Interviewer: The target is a carrier domain-containing protein from Candidatus Thioglobus autotrophicus: MKPNTVDAMHDLIKEIQKTLPMDKIKADFCSDTCSGCSLKLITFLSTEIEHWQFQLNQGIIPNFSDLNKLAKMAKKIQAVLLKNHLI

The starting binder is a nanobody: QVQLQESGGGLVQAGGSLRLSCAASGTIFSSYNLGWYRQAPGKERELVAGIDTDGDTDYADSVKSRFTISRDNAKNTVYLQMNSLKPEDTAVYYCAAWGYGRFYTAYWGQGTQVTVSS

A model of the two together, with the target as the first chain:
């Protein structure tokens, strides 16, 4: 097995955490009328990231399906945050 | 100006074989994962096979052992060898290039029809 998908998952996670203000948005979301929906999305994404960070540390090698699922999720959540003016 | 160009589709009897080719621009070929998606009428487009820049492959469970993806770096071309074809493999097959910059970036070919008759 080759580690390229491992490197790609690490890089994807770093880009998500750099681009989406995961810790800041979580606190700010509690004050909005639609904050529950955005909070759920950010919490879900954060949970998926922590899951993959743990799996990578255990030597699990992701495939393209794993990468594409996380990548597309992040892109959809970014679009929702932009539409709701949270970023 | 075509970034991805498929060829090799057609009509084939069940149990037969086809080989799809996808010629890519040099920058697409060198920078992105390459592979094949397919879409049957009324269904979502699904990943069939992918190959990264280092040559590592991944396949959908439904095509494992029957399909083989490969790359020819001298020709900037990706191939999908499809053996033991079944009627359920009937679909439009799209060459794709994708990467994880800006979370997800993808390029698509125009598609080539593969029809497997029973």
């Amino acid at each position: 097995m080759k580690p390229n998908t491992v490197d790609a998952m690490h890089d994807l996670i770093k880009e998500i955490q750099k681009t989406l203000p995961m810790d800041k948005i979580k606190a700010d979301f509690c004050s909005d009328t639609c904050s529950g929906c955005s909070l759920k999305l950010i919490t879900f994404l954060s949970t998926e990231i922590e899951h993959w960070q743990f799996q990578l540390n255990q030597g699990i090698i992701p495939n393209f399906s794993d990468l594409n699922k996380l990548a597309k999720m992040a892109k959809k959540i970014q679009a929702v945050l932009l539409k709701n003016h949270l970023i | 100006q075509v970034q991805l160009q498929e060829s090799g589709g057609g009509l084939v009897q069940a149990g037969g074989s086809l080989r799809l080719s996808c010629a890519a621009s040099g920058t697409i070929f060198s920078s992105y994962n390459l592979g094949w998606y397919r879409q049957a009428p009324g269904k979502e487009r699904e990943l069939v096979a992918g190959i990264d820049t280092d040559g590592d492959t991944d396949y959908a469970d439904s095509v494992k052992s029957r399909f083989t993806i490969s790359r020819d770096n001298a020709k900037n071309t990706v191939y999908l060898q499809m053996n033991s074809l079944k009627p359920e493999d009937t679909a439009v097959y799209y060459c794709a290039a994708w990467g994880y910059g800006r979370f997800y970036t993808a390029y698509w070919g125009q598609g080539t029809q593969v029809t497997v008759s029973s």

Where do they meet?

Designer: Mostly on the target's helices. Numbering each chain sequentially, the binder's CDR3 loop places Tyr100, Phe103 and Tyr104 against them. Several binder residues surround target Phe64, and CDR2 reaches the target's N-terminal loop. All structures and affinity changes here are computed predictions, not measurements.

Interviewer: In CDR2, Asp54 hydrogen-bonds to target Asn4. What does Asp54Arg do?

Designer: It is expected to enhance affinity, and becomes the incumbent. Arginine rests against Asn4 in place of the hydrogen bond, so its long, flexible side chain may fit this loop better.

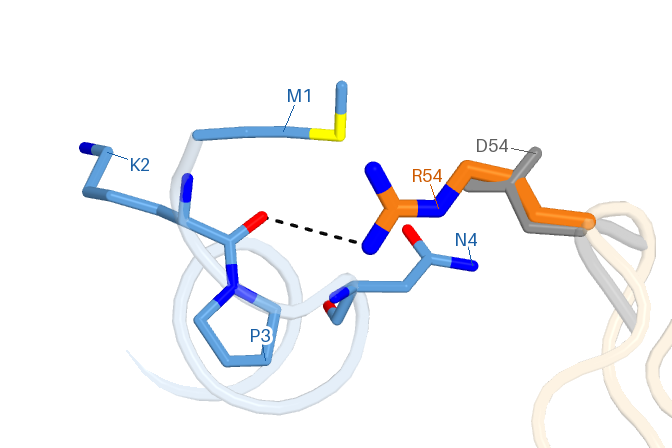
Asp54Arg beside target Met1 to Asn4, with the old side chain gray, the new one orange and target residues blue. In every panel, a dashed line is a polar contact in that particular model; the text goes by what most predictions agree on, which may be fewer bonds.

Interviewer: What about Thr53Glu, at a CDR2 position without lasting contact, plus Arg54Asp beside target Asn4?

Designer: The pair is expected to reduce affinity sharply. Glu53 finds no partner and Asp54 only grazes Asn4. Losing arginine's packing probably contributes, though the added negative charge may too.

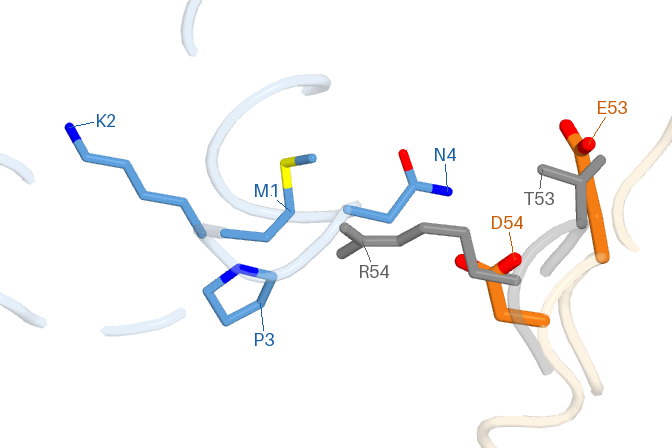
Thr53Glu and Arg54Asp near target Met1 to Asn4.

Interviewer: Asp52 hydrogen-bonds to target Asn4, Asp58 to target Phe64's backbone, and Tyr100 to target Asn68. How do Asp52Val, Asp58His and Tyr100Leu fare?

Designer: They are expected to reduce affinity greatly. No reliable binding arrangement emerges, perhaps because three hydrogen-bonding groups change at once.

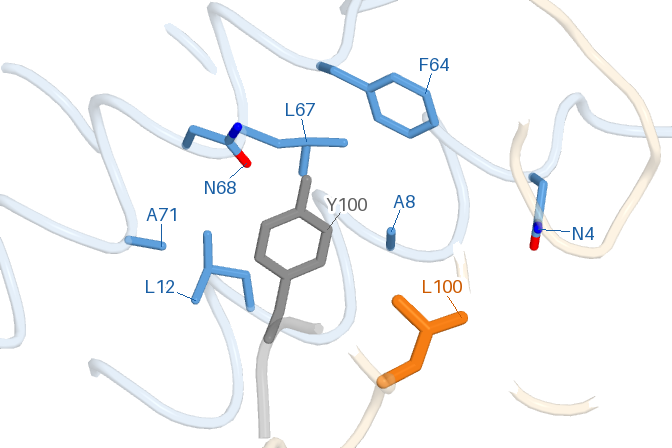
Tyr100Leu overlaid on the incumbent's pose, near target Leu67, Asn68 and Ala71.

Interviewer: And Arg54Trp alone, replacing the arginine against target Asn4?

Designer: Expected affinity falls steeply. Tryptophan hardly reaches Asn4, suggesting that bulk cannot substitute for arginine's flexibility or charge.

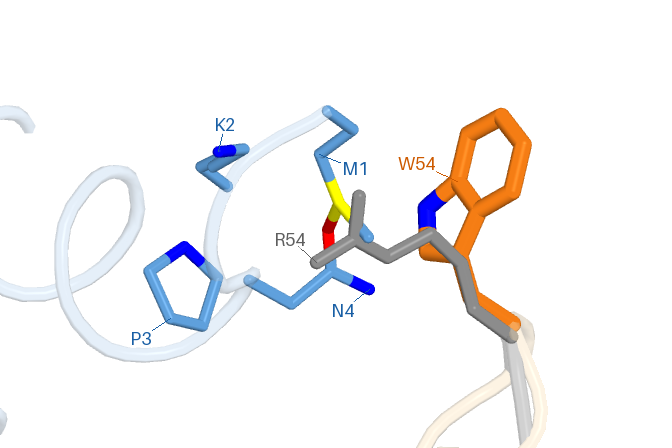
Arg54Trp beside target Met1 to Asn4.

Interviewer: Suppose Arg54Asp, at target Asn4, joins Gly99Ser and Arg102Pro in CDR3? Gly99 has no stable contact, and Arg102 brushes target Lys75.

Designer: That is expected to reduce affinity substantially, leaving the binder's placement uncertain. Besides the loss of Arg54, serine and proline may restrict the shapes CDR3 can adopt.

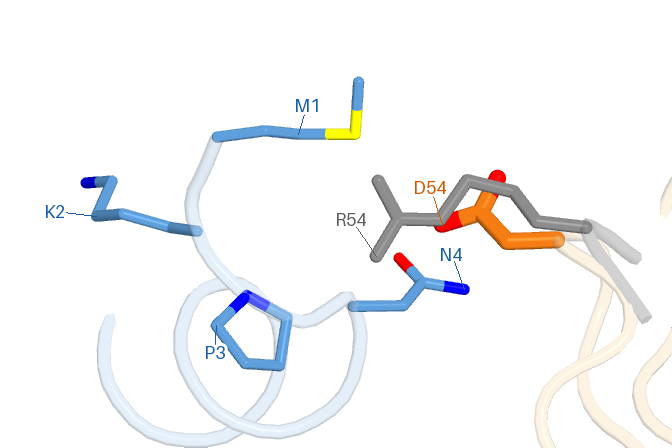
Arg54Asp overlaid on the incumbent's pose, near target Met1 to Asn4.

Interviewer: What of Asp52Leu, Tyr100Phe and Tyr104Gly? Asp52 bonds to target Asn4, Tyr100 bonds to target Asn68, and Tyr104 covers target Asn68, Ala71 and Lys72.

Designer: A large reduction in affinity is expected, with no dependable complex. Two hydrogen-bonding groups and a whole ring disappear, and any of those losses could matter.

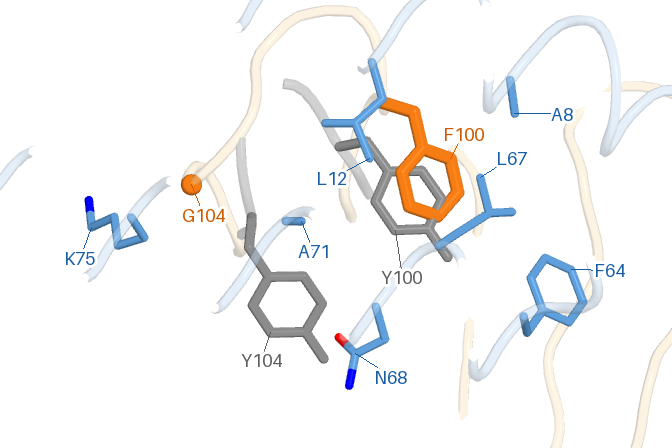
Tyr100Phe and Tyr104Gly near target Leu67, Asn68, Ala71 and Lys75.

Interviewer: Phe103 nestles among target Glu15, Ile16, Thr19, Leu20, Ala74, Lys75 and Gln78. What if Phe103Lys accompanies Arg54Thr and Arg102Ile, by target Asn4 and Lys75 respectively?

Designer: This design is expected to reduce affinity severely, and its position is unresolved. Burying lysine's charge in a partly hydrophobic pocket is plausibly costly, though that change is not isolated.

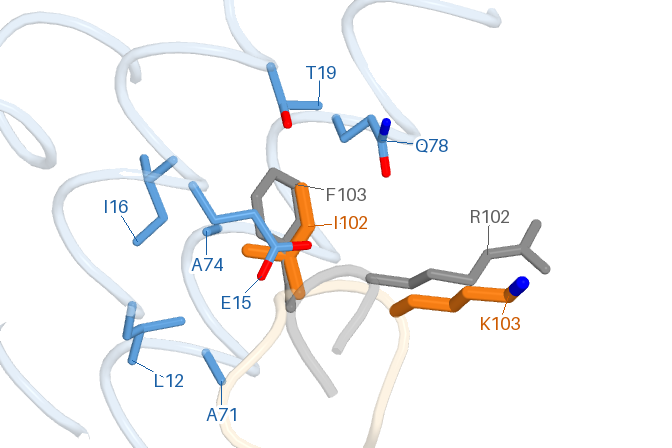
Phe103Lys and Arg102Ile near target Glu15, Ile16, Thr19 and Ala74.

Interviewer: Asp56 in CDR2 only skims target Asn4. Does Asp56Ile matter?

Designer: Yes, it is expected to reduce affinity greatly, with no trustworthy pose. So faint a contact doesn't explain that; a branched hydrophobic residue may disturb the loop's turn.

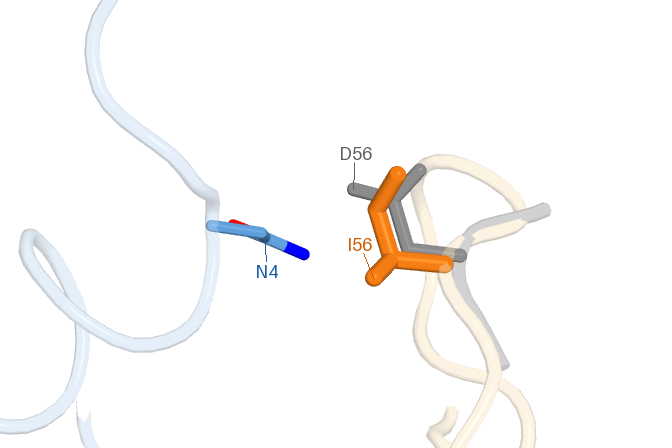
Asp56Ile overlaid on the incumbent's pose, beside target Asn4.

Interviewer: How about Arg54Asp, Trp98Phe and Tyr100Leu? Arg54 meets target Asn4, Trp98 meets target Phe64, and Tyr100 touches target Ala8, Leu67, Asn68 and Ala71.

Designer: Together they are expected to reduce affinity sharply. The new contacts are uncertain, but smaller CDR3 side chains could leave gaps, compounding the loss of arginine.

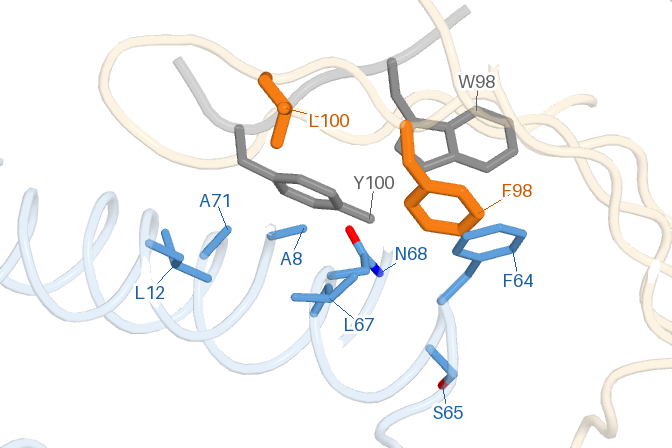
Trp98Phe and Tyr100Leu near target Phe64, Leu67 and Asn68.

Interviewer: In CDR2, Gly50 lightly touches target Phe64, and Asp52 bonds to target Asn4. What follows from Gly50Leu with Asp52Glu?

Designer: Expected affinity drops a long way, and the binder has no convincing placement. Both side chains grow, so crowding is one possible cause.

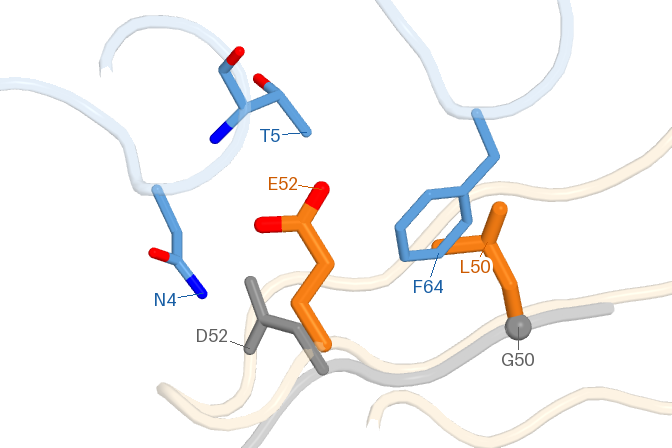
Gly50Leu and Asp52Glu overlaid on the incumbent's pose, near target Asn4, Thr5 and Phe64.

Interviewer: And Leu34Met with Asp58Glu? Leu34 in CDR1 has no lasting contact, while Asp58 in CDR2 touches target Phe64 and bonds to its backbone.

Designer: The pair is expected to enhance affinity, and both join Arg54 in the incumbent. Glu58 keeps those contacts and also reaches target Asn63. Its extra methylene may explain the gain, although Met34, still without a steady partner, could act indirectly.

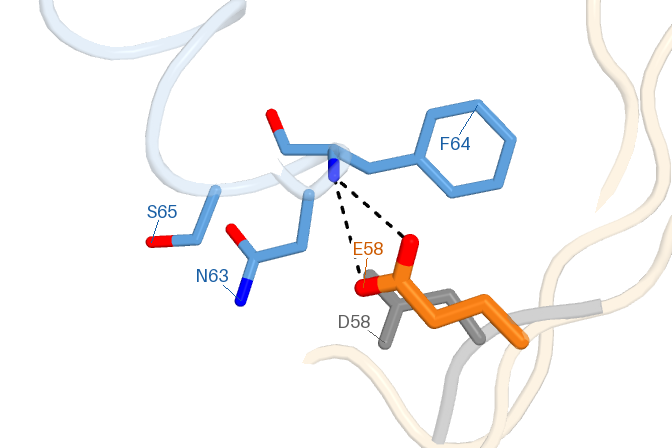
Asp58Glu beside target Asn63, Phe64 and Ser65.

Interviewer: Trp98 now bonds to target Asn68 as well as touching Phe64. What about Trp98Leu with Arg54Tyr and Arg102Trp, by target Asn4 and Lys75 respectively?

Designer: They are expected to reduce affinity markedly, yielding no reliable pose. Leucine lacks tryptophan's broad ring and hydrogen-bond donor, and tyrosine may suit position 54 as poorly as tryptophan does.

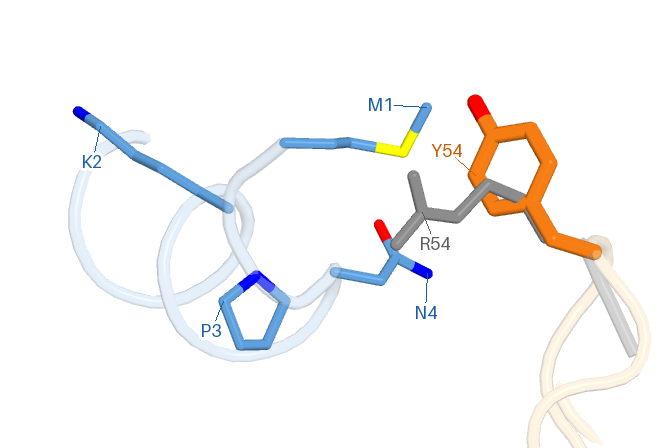
Arg54Tyr overlaid on the incumbent's pose, near target Met1 to Asn4.

Interviewer: Consider Ser31Leu, Asp56Gly and Arg102Asn. Ser31 in CDR1 has no stable contact, Asp56 skims target Asn4, and Arg102 brushes target Lys75. What happens?

Designer: This design is expected to enhance affinity, and all three changes enter the incumbent. Asn102 hydrogen-bonds to Lys75 through both backbone and side chain. Gly56 grazes target Met1, Lys2 and Pro3, while Leu31 finds no partner.

Glycine may let CDR2 settle differently: binder Thr57 gains a backbone bond with target Met1, and binder Asp52 trades its earlier Asn4 contacts for a bond to that residue's backbone and packing against Pro3. Binder Asn33 loosens from target Phe64. No single change can take the credit.

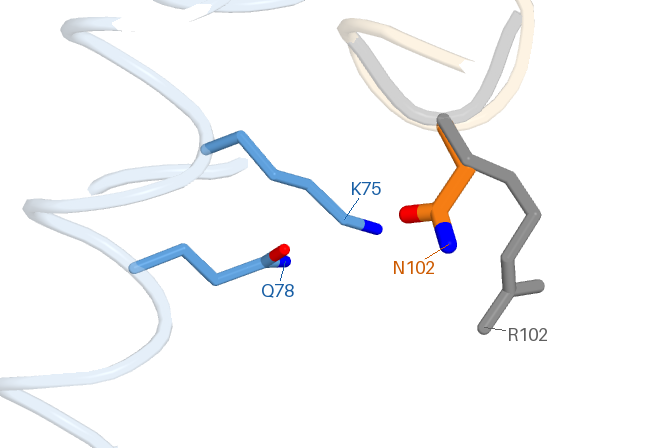
Arg102Asn beside target Lys75 and Gln78.

Interviewer: What about Asn33Asp, Glu58Ala and Tyr104Leu? Asn33 grazes target Phe64, Glu58 contacts target Pro3, Asn63 and Phe64, and Tyr104 covers target Asn68, Ala71 and Lys72.

Designer: Affinity is expected to fall steeply, with the arrangement unresolved. Alanine cannot make glutamate's hydrogen bond and leucine lacks tyrosine's flat face, so two patches may weaken together.

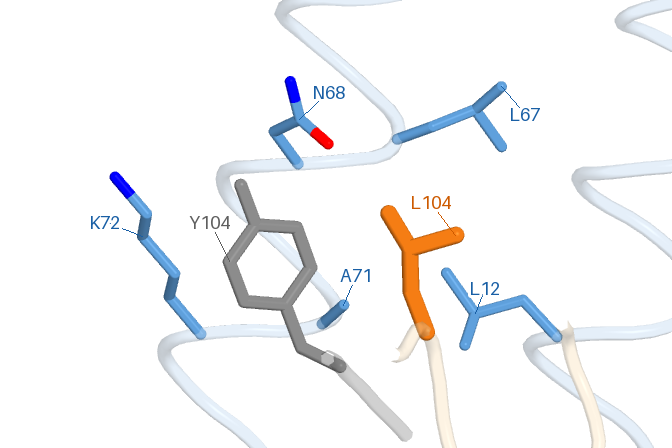
Tyr104Leu near target Asn68, Ala71 and Lys72.

Interviewer: Leu31 has no steady partner, Glu58 bonds to target Phe64, and Asn102 to target Lys75. How do Leu31Ser, Glu58Asp and Asn102Pro fare?

Designer: They are expected to reduce affinity greatly, without a credible pose. Ser31 and Asp58 are tolerated in earlier incumbents, which casts suspicion on proline: it has neither a backbone NH nor a polar side chain.

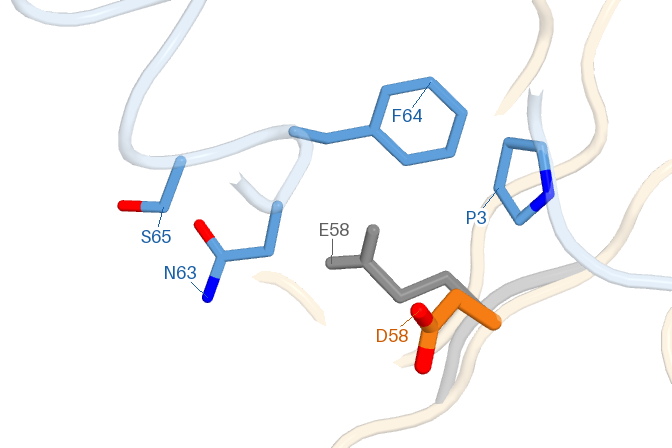
Glu58Asp overlaid on the incumbent's pose, near target Pro3, Asn63 and Phe64.

Interviewer: And Arg54Thr, Glu58Phe and Tyr104Thr, replacing residues against target Asn4, Phe64 and Ala71 respectively?

Designer: A large reduction in affinity is expected. Placement is uncertain, but the threonines probably cover less surface, and phenylalanine cannot accept glutamate's hydrogen bond.

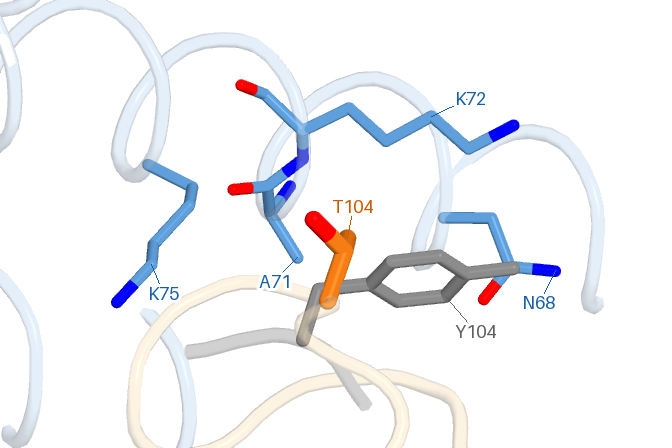
Tyr104Thr near target Asn68, Ala71, Lys72 and Lys75.

Interviewer: Gly101 in CDR3 makes no lasting contact. What does Gly101Ser do?

Designer: It is expected to leave affinity about the same, so the incumbent stays. Serine also lacks a partner. Binder Asn33 regains target Phe64, binder Asp52 shifts to pack against target Asn4 and Phe64, and the bonds to the target's N-terminal backbone disappear. Those alternative arrangements may be roughly equivalent.

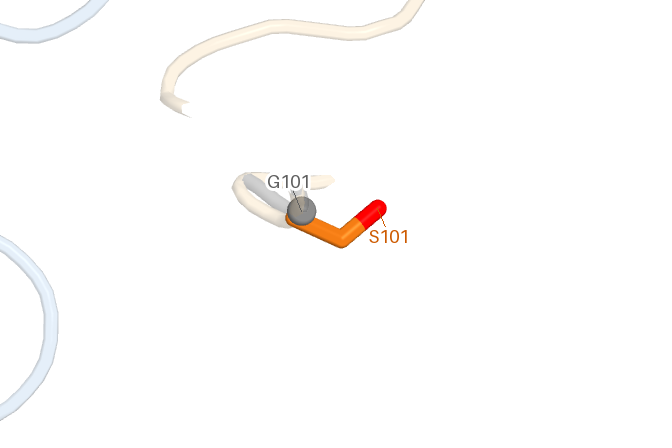
Gly101Ser, with no target residue close enough to draw.

Interviewer: What of Gly56Tyr, Glu58Met and Asn102Phe? Gly56 skims the target's N-terminus, while Glu58 and Asn102 bond to target Phe64 and Lys75 respectively.

Designer: The combination is expected to reduce affinity severely, and no dependable complex emerges. Lost side-chain hydrogen bonds or a crowded CDR2 turn could be responsible.

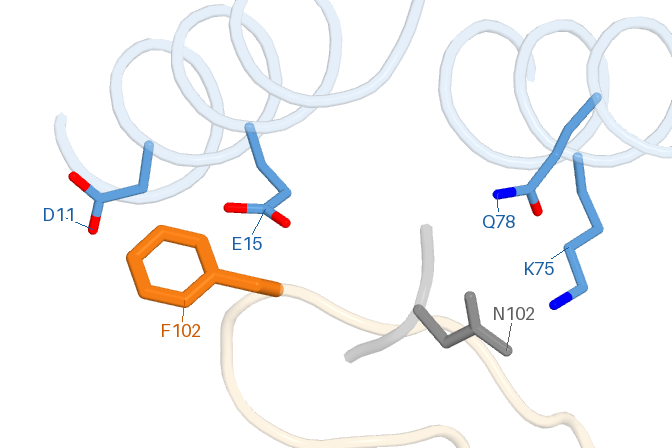
Asn102Phe overlaid on the incumbent's pose, near target Glu15, Lys75 and Gln78.

Interviewer: Which design comes out best?

Designer: The one carrying Ser31Leu, Leu34Met, Asp54Arg, Asp56Gly, Asp58Glu and Arg102Asn. Its interface is confidently predicted, and it is expected to enhance affinity greatly over the start: QVQLQESGGGLVQAGGSLRLSCAASGTIFSLYNMGWYRQAPGKERELVAGIDTRGGTEYADSVKSRFTISRDNAKNTVYLQMNSLKPEDTAVYYCAAWGYGNFYTAYWGQGTQVTVSS

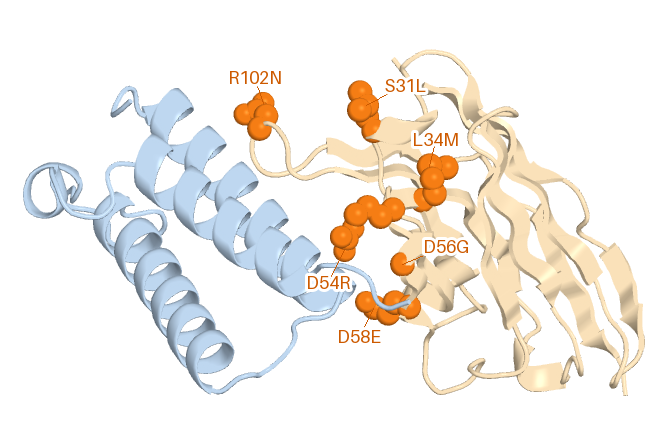
The final complex, with the target pale blue, the binder pale orange and side chains that differ from the start as orange spheres.

Interviewer: What does this target want from a binder?

Designer: The predictions favor an aromatic CDR3: Phe103 between the helices, Tyr100 and Tyr104 around target Asn68 and Ala71, and Trp98 joining framework Leu47 on target Phe64. Framework Tyr37 adds a bond to Asn68. The case for those CDR3 rings rests on contacts and combined changes.

Around that core, they favor flexible arginine at 54, aspartate at 52 by the target's N-terminal loop, glutamate at 58 reaching target Phe64's backbone, glycine at 56, and hydrogen-bonding asparagine at 102 facing target Lys75. They disfavor tryptophan at 54 and isoleucine at 56 individually and, less conclusively, proline at 102, charge at 103 and shrinking the CDR3 rings.